# Nanobody swaps against a Glomeraceae ubiquitin-like domain-containing protein

The target is a ubiquitin-like domain-containing protein from Glomeraceae: MANIIDFRFKVHNKSDDDIFTIKIAWQTLVKDAIPTIKEKMATRNEQVPDEIKLYVDDPRGLAKELEPDDMISKHFNIDHIEEGLILIYPQ

The starting nanobody, numbered sequentially along its chain: QLQLVESGGGLVQAGGSMRLSCAASRNIEHDLMGWHRQAPGKQRELVAKIYSGLINYADSVKGRFTISRDNTKNTVYLQMNSLKVEDTAVYYCAARPEGRRDFYWGQGTQVTVSS

This is the structural model for those sequences.
Amino acid sequence: MANIIDFRFKVHNKSDDDIFTIKIAWQTLVKDAIPTIKEKMATRNEQVPDEIKLYVDDPRGLAKELEPDDMISKHFNIDHIEEGLILIYPQ
Amino acid sequence: QLQLVESGGGLVQAGGSMRLSCAASRNIEHDLMGWHRQAPGKQRELVAKIYSGLINYADSVKGRFTISRDNTKNTVYLQMNSLKVEDTAVYYCAARPEGRRDFYWGQGTQVTVSS
Repeated sequence: MANIIDFRFKVHNKSDDDIFTIKIAWQTLVKDAIPTIKEKMATRNEQVPDEIKLYVDDPRGLAKELEPDDMISKHFNIDHIEEGLILIYPQ
Repeated sequence: QLQLVESGGGLVQAGGSMRLSCAASRNIEHDLMGWHRQAPGKQRELVAKIYSGLINYADSVKGRFTISRDNTKNTVYLQMNSLKVEDTAVYYCAARPEGRRDFYWGQGTQVTVSS
């Protein structure tokens, strides 16, 4: 069952050695995932801002914003999810 | 640092079965894990991979091979059924750790399928 997935995250401007994963259900809305993402950032001793924006990294250079009502998985292909990366932008 | 140790290879008759194991030196729950193989004179090819419970197979092995992971034993398996002579190769366990770009490889185990 592919319902809960390890999504890969990085705070923007951090190196790839700082990528971390969070188990989130495939259909979870971005707005519903934000508290979990902030909790993970706090446990990693990252500064946790009041607001964050999420972007799906694109190797071609144009990251795609995930809006609050989008599914966290919106721009991903489940067959290649291991290559996916969500960038976290503190606001 | 991740270490991978393969076991289970050997000689088997066509139509037979074999199970390969890959023991990891630490927890692999969040890692991309896979089996690759290299036949004589051919390039190494992906056989099966598992990431976050999602599994993919090469077309040539679908329905015959099964990858699985036991996180309590830090071990990945490849169950190979209905083996063909064409499956003869050195089989390698591979891992891309969480937060890393590069793969770590085991030393490989020979699988030989005789007619």

All structures and binding outcomes here are predictions, with no measurements behind them.

## L32N

Problem: Is the L32N variant predicted to be the better binder?

Solution: No, predicted worse. In CDR1, Leu32 rests against target Glu82, while the variant has no reliable pose. Polar asparagine probably packs less well there.

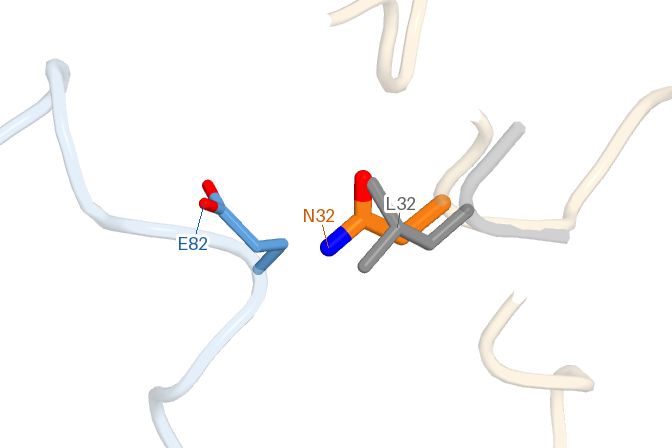
L32N beside target Glu82, with the old side chain gray, the new one orange and the target blue. In every panel, a dashed line is a polar contact in that particular model; only those that persist from model to model count as bonds in the text.

## E29W/G99L

Problem: True or false: with E29W/G99L, predicted binding falls below that of the incumbent, the best design so far.

Solution: True, and the model cannot place the variant confidently. CDR1's Glu29 gives up the charge that pairs with target Lys23, while CDR3 gains bulk near target Ile19. Either could hurt.

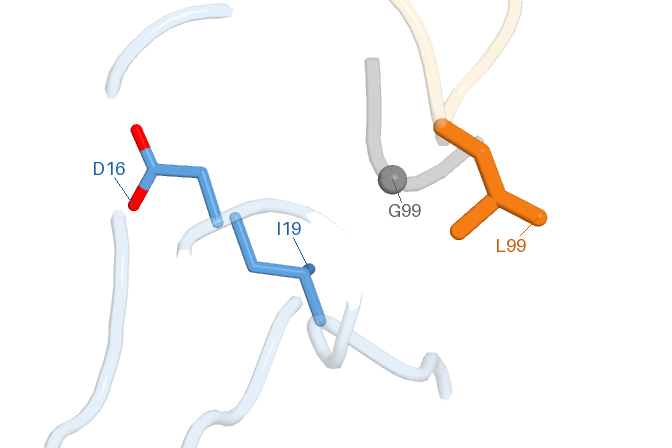
G99L beside target Asp16 and Ile19.

## E29Y/K49H/L54I

Problem: Assume E29Y/K49H/L54I is introduced. Is binding predicted to drop?

Solution: Yes, and the pose is uncertain. Glu29 and CDR2's Lys49 form salt bridges with target Lys23 and Glu82, respectively. Losing those charges may matter more than reshaping CDR2's hydrophobic Leu54.

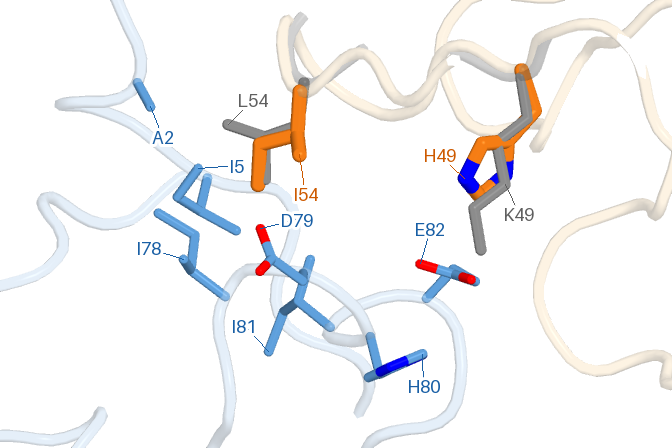
L54I and K49H, overlaid on the earlier pose, near target Ile5, Ile78 and Glu82.

## Y51H

Problem: Pick the word for Y51H's predicted binding: stronger or weaker?

Solution: Weaker. CDR2's Tyr51 hydrogen-bonds to the target's Asp6 backbone and lies against its Asp6, Ile81 and Glu82. Histidine, which yields no dependable pose, may be too short for both jobs.

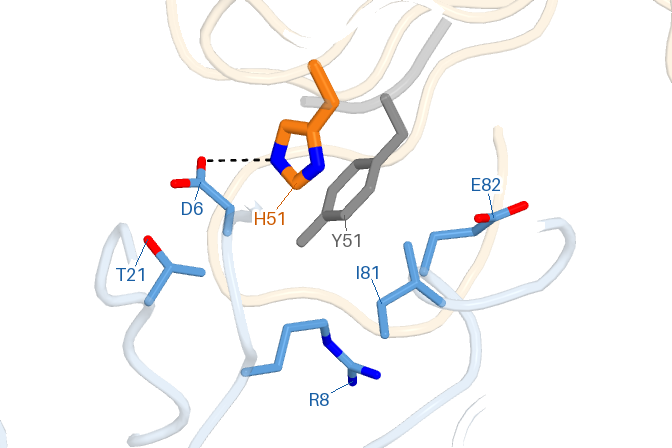
Y51H among target Asp6, Ile81 and Glu82.

## R96Y/E98W/G99H

Problem: What is the predicted effect of R96Y/E98W/G99H on binding?

Solution: Negative. In CDR3, Arg96 pairs with target Glu83 and Glu98 hydrogen-bonds to target Thr21. The new rings may crowd this polar patch, though their placement is unresolved.

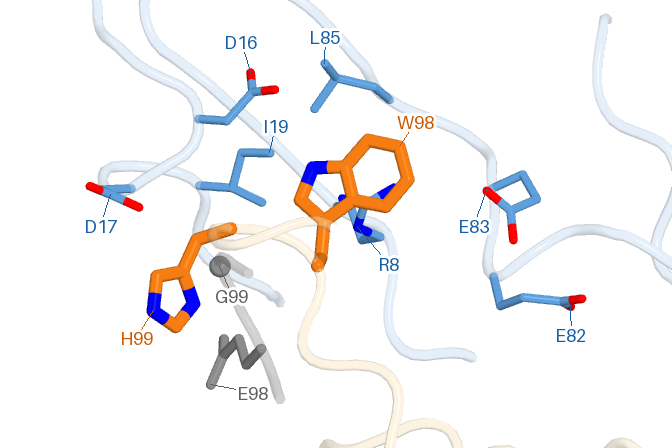
E98W and G99H, overlaid on the earlier pose, near target Arg8, Asp17 and Ile19.

## E98A/R101K

Problem: Would E98A/R101K be a stronger or a weaker candidate?

Solution: Stronger, the prediction suggests. Ala98 trades glutamate's bonds to target Thr21 for a backbone hydrogen bond to target Arg8. CDR3's Lys101 grazes target Asp16, where arginine has no steady contact, and CDR2's Ser52 gains a hydrogen bond to target Asp6. Neither swap can be credited alone, and both carry forward.

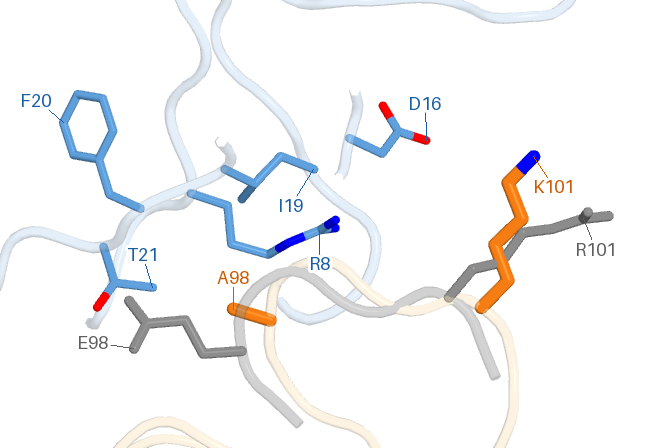
E98A and R101K near target Arg8, Asp16 and Thr21.

## L32F/L54I/A98E

Problem: Is L32F/L54I/A98E predicted to bind better than the incumbent?

Solution: No, predicted comparable, so the incumbent stays. Phe32 and Ile54 preserve the packing, and Glu98 returns to target Thr21. Gains at target Asp79 and Glu82 may offset losses at its Lys23 and Asp6.

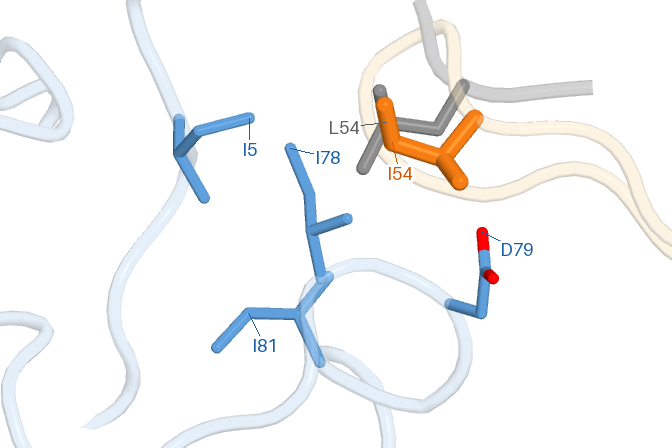
L54I beside target Ile5 and Ile78.

## L32A

Problem: True or false: with L32A, the nanobody no longer matches the incumbent's predicted binding.

Solution: True, it is predicted to bind less well, with no settled pose. Alanine is probably too short to reach target Glu82 as leucine and phenylalanine do.

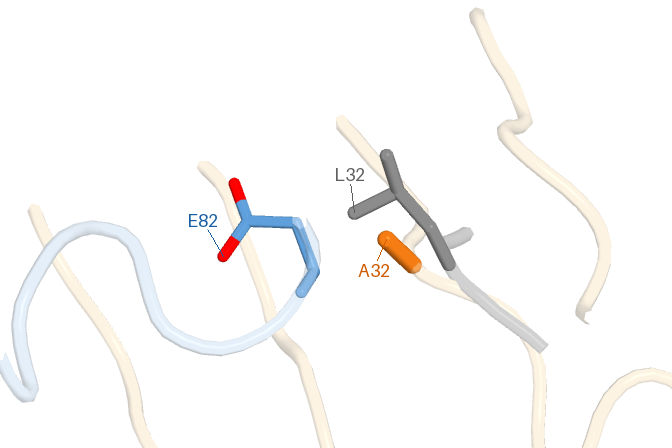
L32A beside target Glu82.

## I28V/H30F

Problem: Assume I28V/H30F is introduced. Is binding predicted to drop?

Solution: Yes, predicted to drop. In CDR1, Ile28 has no lasting contact, but His30 hydrogen-bonds to target Asp6. Phenylalanine's ring cannot, although the uncertain pose leaves the cause open.

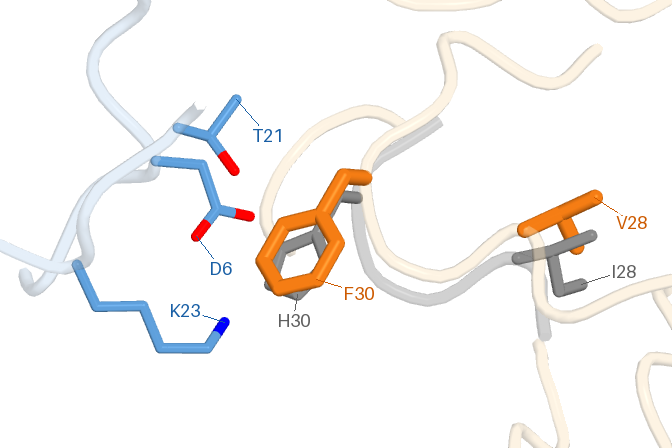
H30F and I28V near target Asp6, Thr21 and Lys23.

## Y51L/K101E

Problem: Which word fits Y51L/K101E's predicted binding: stronger or weaker?

Solution: Weaker, by far, with no trustworthy pose. Leu51 lacks tyrosine's ring and hydroxyl, and Glu101 brings negative charge toward target Asp16. Both plausibly contribute.

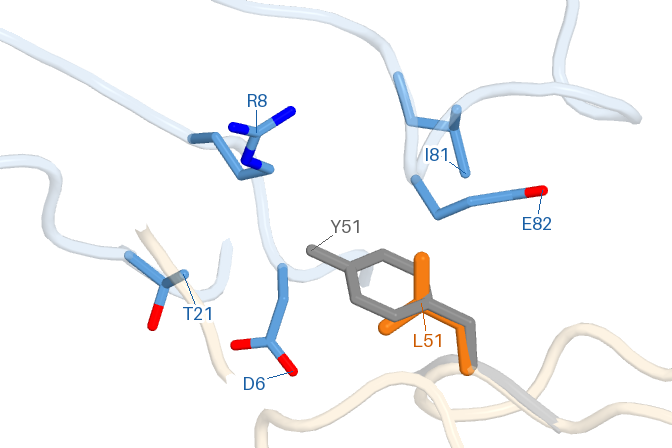
Y51L, overlaid on the earlier pose, among target Asp6, Ile81 and Glu82.

## A98D/K101N

Problem: How is A98D/K101N expected to affect binding?

Solution: Negatively. CDR3 gains an acid and loses a base near target Asp16, which may be electrostatically unfavorable. No clear pose confirms this, and glutamate is tolerated at 98 in other company.

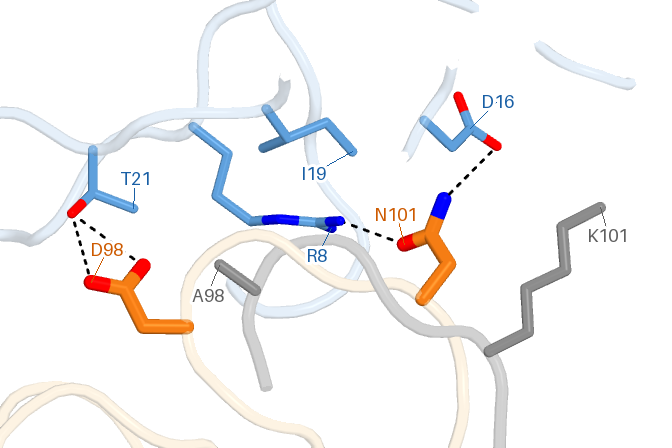
A98D and K101N near target Arg8, Asp16 and Thr21.

## H30I

Problem: Would H30I be a stronger or a weaker candidate?

Solution: Far weaker, by prediction. Isoleucine cannot reproduce His30's hydrogen bond to target Asp6, and no convincing pose emerges. This particular incumbent appears to depend on the histidine.

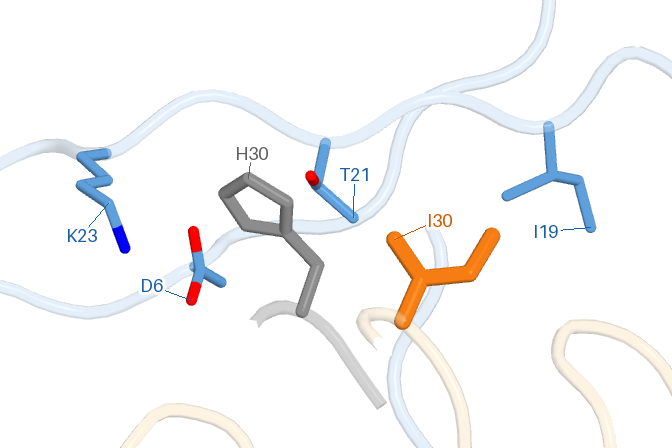
H30I near target Asp6 and Thr21.

## K49Y/A98W

Problem: Is K49Y/A98W predicted to be the better binder?

Solution: No, predicted far worse. Tyr49 cannot keep lysine's salt bridge to target Glu82, and Trp98 may be too bulky beside target Arg8. The variant's own contacts are unresolved.

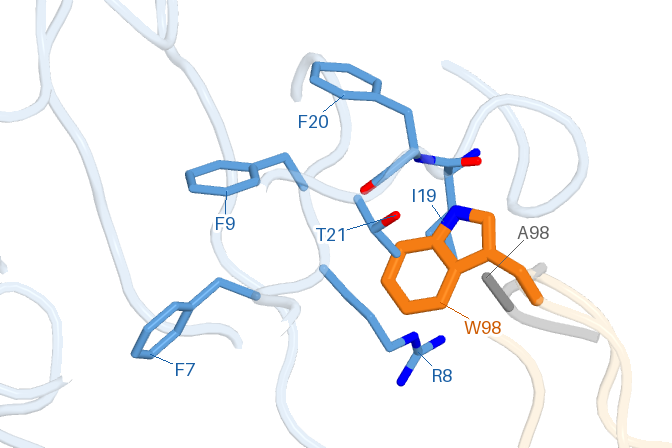
A98W, overlaid on the earlier pose, near target Arg8, Phe20 and Thr21.

## E29R/R96Y/K101R

Problem: True or false: with E29R/R96Y/K101R, predicted binding falls below the incumbent's.

Solution: True, far below, with no reliable placement. The swaps remove the salt-bridge partners of target Lys23 and Glu83, and Arg29 may repel that lysine. Arg101 restores the starting residue.

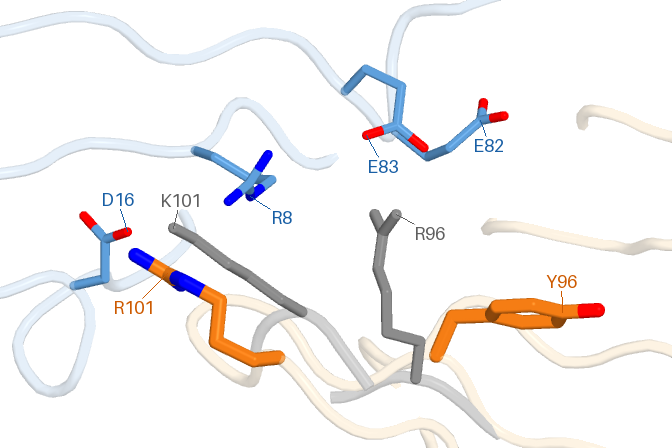
R96Y and K101R, overlaid on the earlier pose, near target Arg8, Asp16 and Glu83.

## H30I/A98E

Problem: Assume H30I/A98E is introduced. Is binding predicted to drop?

Solution: No, it is predicted to stay level, and the incumbent remains. Ile30 only brushes target Asp6 and Thr21, but Glu98 hydrogen-bonds to that threonine and leans on target Phe20. Since H30I alone fares far worse, Glu98 apparently compensates.

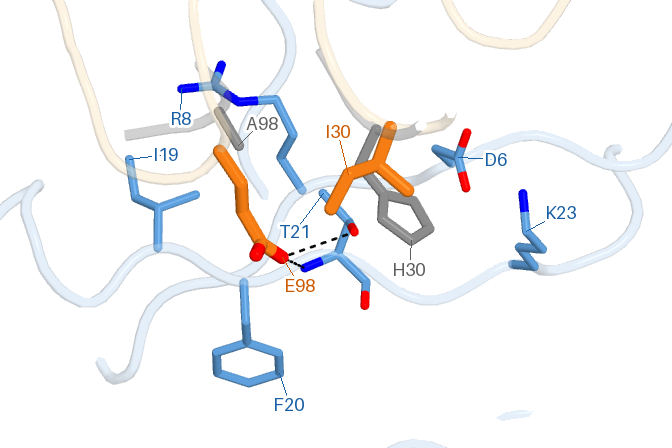
A98E and H30I near target Asp6, Phe20 and Thr21.

## R100K

Problem: Pick the word for R100K's predicted binding: stronger or weaker?

Solution: Stronger, and the swap carries forward. CDR3's Lys100 keeps arginine's salt bridge to target Asp17, while binder Glu29 regains packing against target Lys23. Such similar contacts do not fully explain the gain.

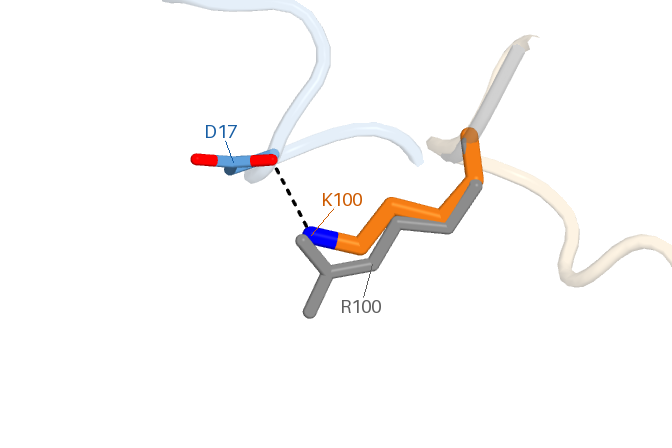
R100K beside target Asp17.

## I28V/L32F/G99S

Problem: What is the predicted effect of I28V/L32F/G99S?

Solution: Neutral, so the incumbent stays. Val28 has no steady contact, Phe32 lies against target Glu82, and Ser99 only skims the target's loop around Asp17. New CDR2 hydrogen bonds to target Asp79 may balance CDR1's losses at target Lys23 and Asp6.

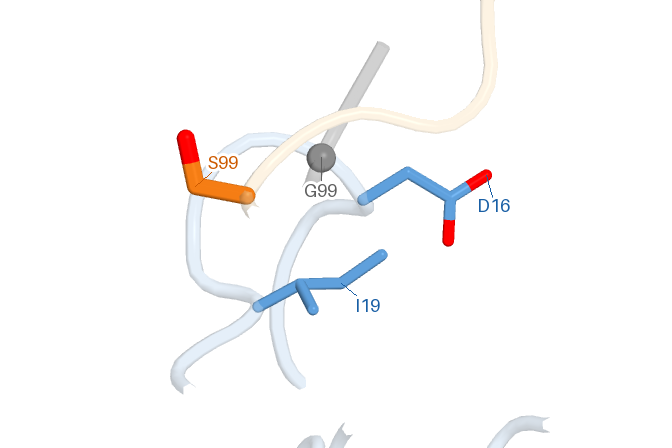
G99S beside target Asp16 and Ile19.

## H30I/L32F/G99S

Problem: Would H30I/L32F/G99S be a stronger or a weaker candidate?

Solution: Far stronger, the prediction suggests, and all three swaps are kept. Ile30 lets go of target Asp6, Phe32 stays against target Glu82, and Ser99 makes a backbone-to-backbone hydrogen bond with target Ile19. Binder Asp31 gains a salt bridge to target Arg8, and Lys49 bonds to the target's Asp79 backbone. Meanwhile, Glu29 leaves target Lys23 and Ser52 loses a hydrogen bond to target Asp6.

H30I alone is harmful in an earlier incumbent, and L32F/G99S is neutral alongside I28V, so the gain probably comes from the combination reseating the loops.

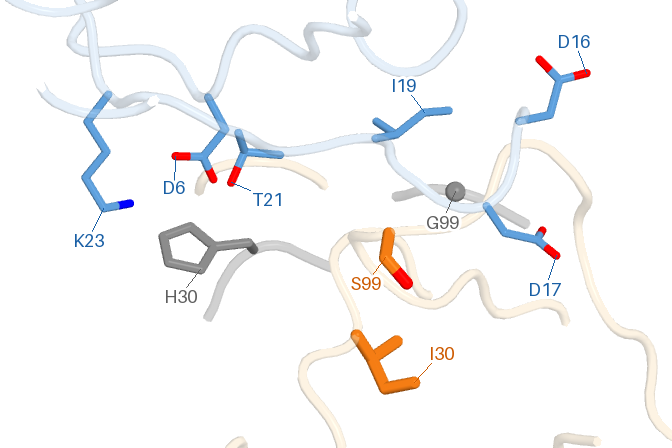
G99S and H30I near target Asp6, Ile19 and Thr21.

## F32G/R96Y

Problem: Is F32G/R96Y predicted to be the better binder?

Solution: No, predicted far worse, with no dependable pose. Gly32 has no side chain to lay against target Glu82, and Tyr96 may lose arginine's hydrogen bond to that residue's backbone. Both swaps could loosen the same patch.

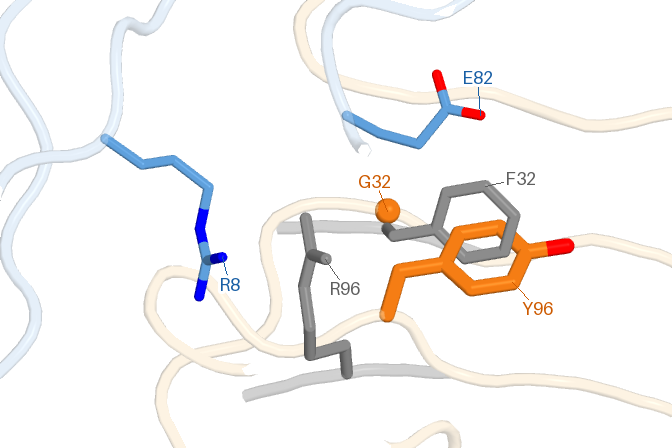
R96Y and F32G, overlaid on the earlier pose, near target Arg8 and Glu82.

## H30I/L32F/E98A/G99S/R100K/R101K

The best design overall combines these swaps and is predicted to bind far better than the start: QLQLVESGGGLVQAGGSMRLSCAASRNIEIDFMGWHRQAPGKQRELVAKIYSGLINYADSVKGRFTISRDNTKNTVYLQMNSLKVEDTAVYYCAARPASKKDFYWGQGTQVTVSS

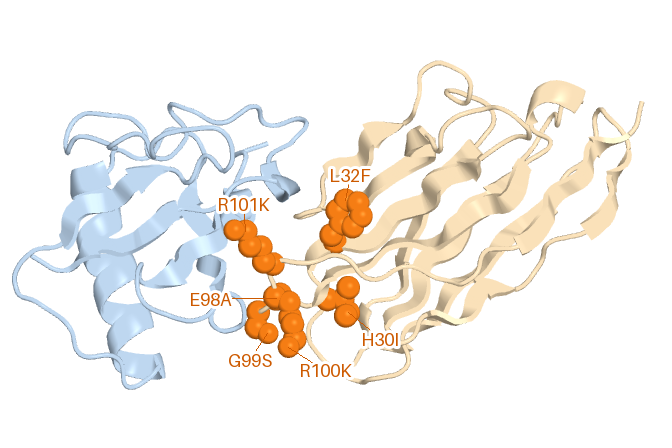
The final complex, with the target pale blue, the binder pale orange and side chains that differ from the start as orange spheres.

The predictions favor a binder that surrounds target Glu82, with a large hydrophobic residue at 32, lysine at 49 for a salt bridge, and arginine at 96 for a hydrogen bond to the target backbone. Tyrosine at 51 links this patch to target Asp6, supported by Ser52, while an aliphatic residue at 54 covers target Ile5 and Ile78. Binder Asp31 complements target Arg8.

In CDR3, the best model has small residues at 98 and 99 that bond through their backbones, and lysines at 100 and 101 facing target Asp16, Asp17 and Asp57.

The predictions disfavor small or polar residues at 32 and the replacements tried for Tyr51. Variants with bulky residues at 98 or 99, or without positive charge at 49, 96 or 101, also lose, though those swaps are never isolated. Position 30 depends on context: giving up histidine is tolerated only where other contacts appear in its place.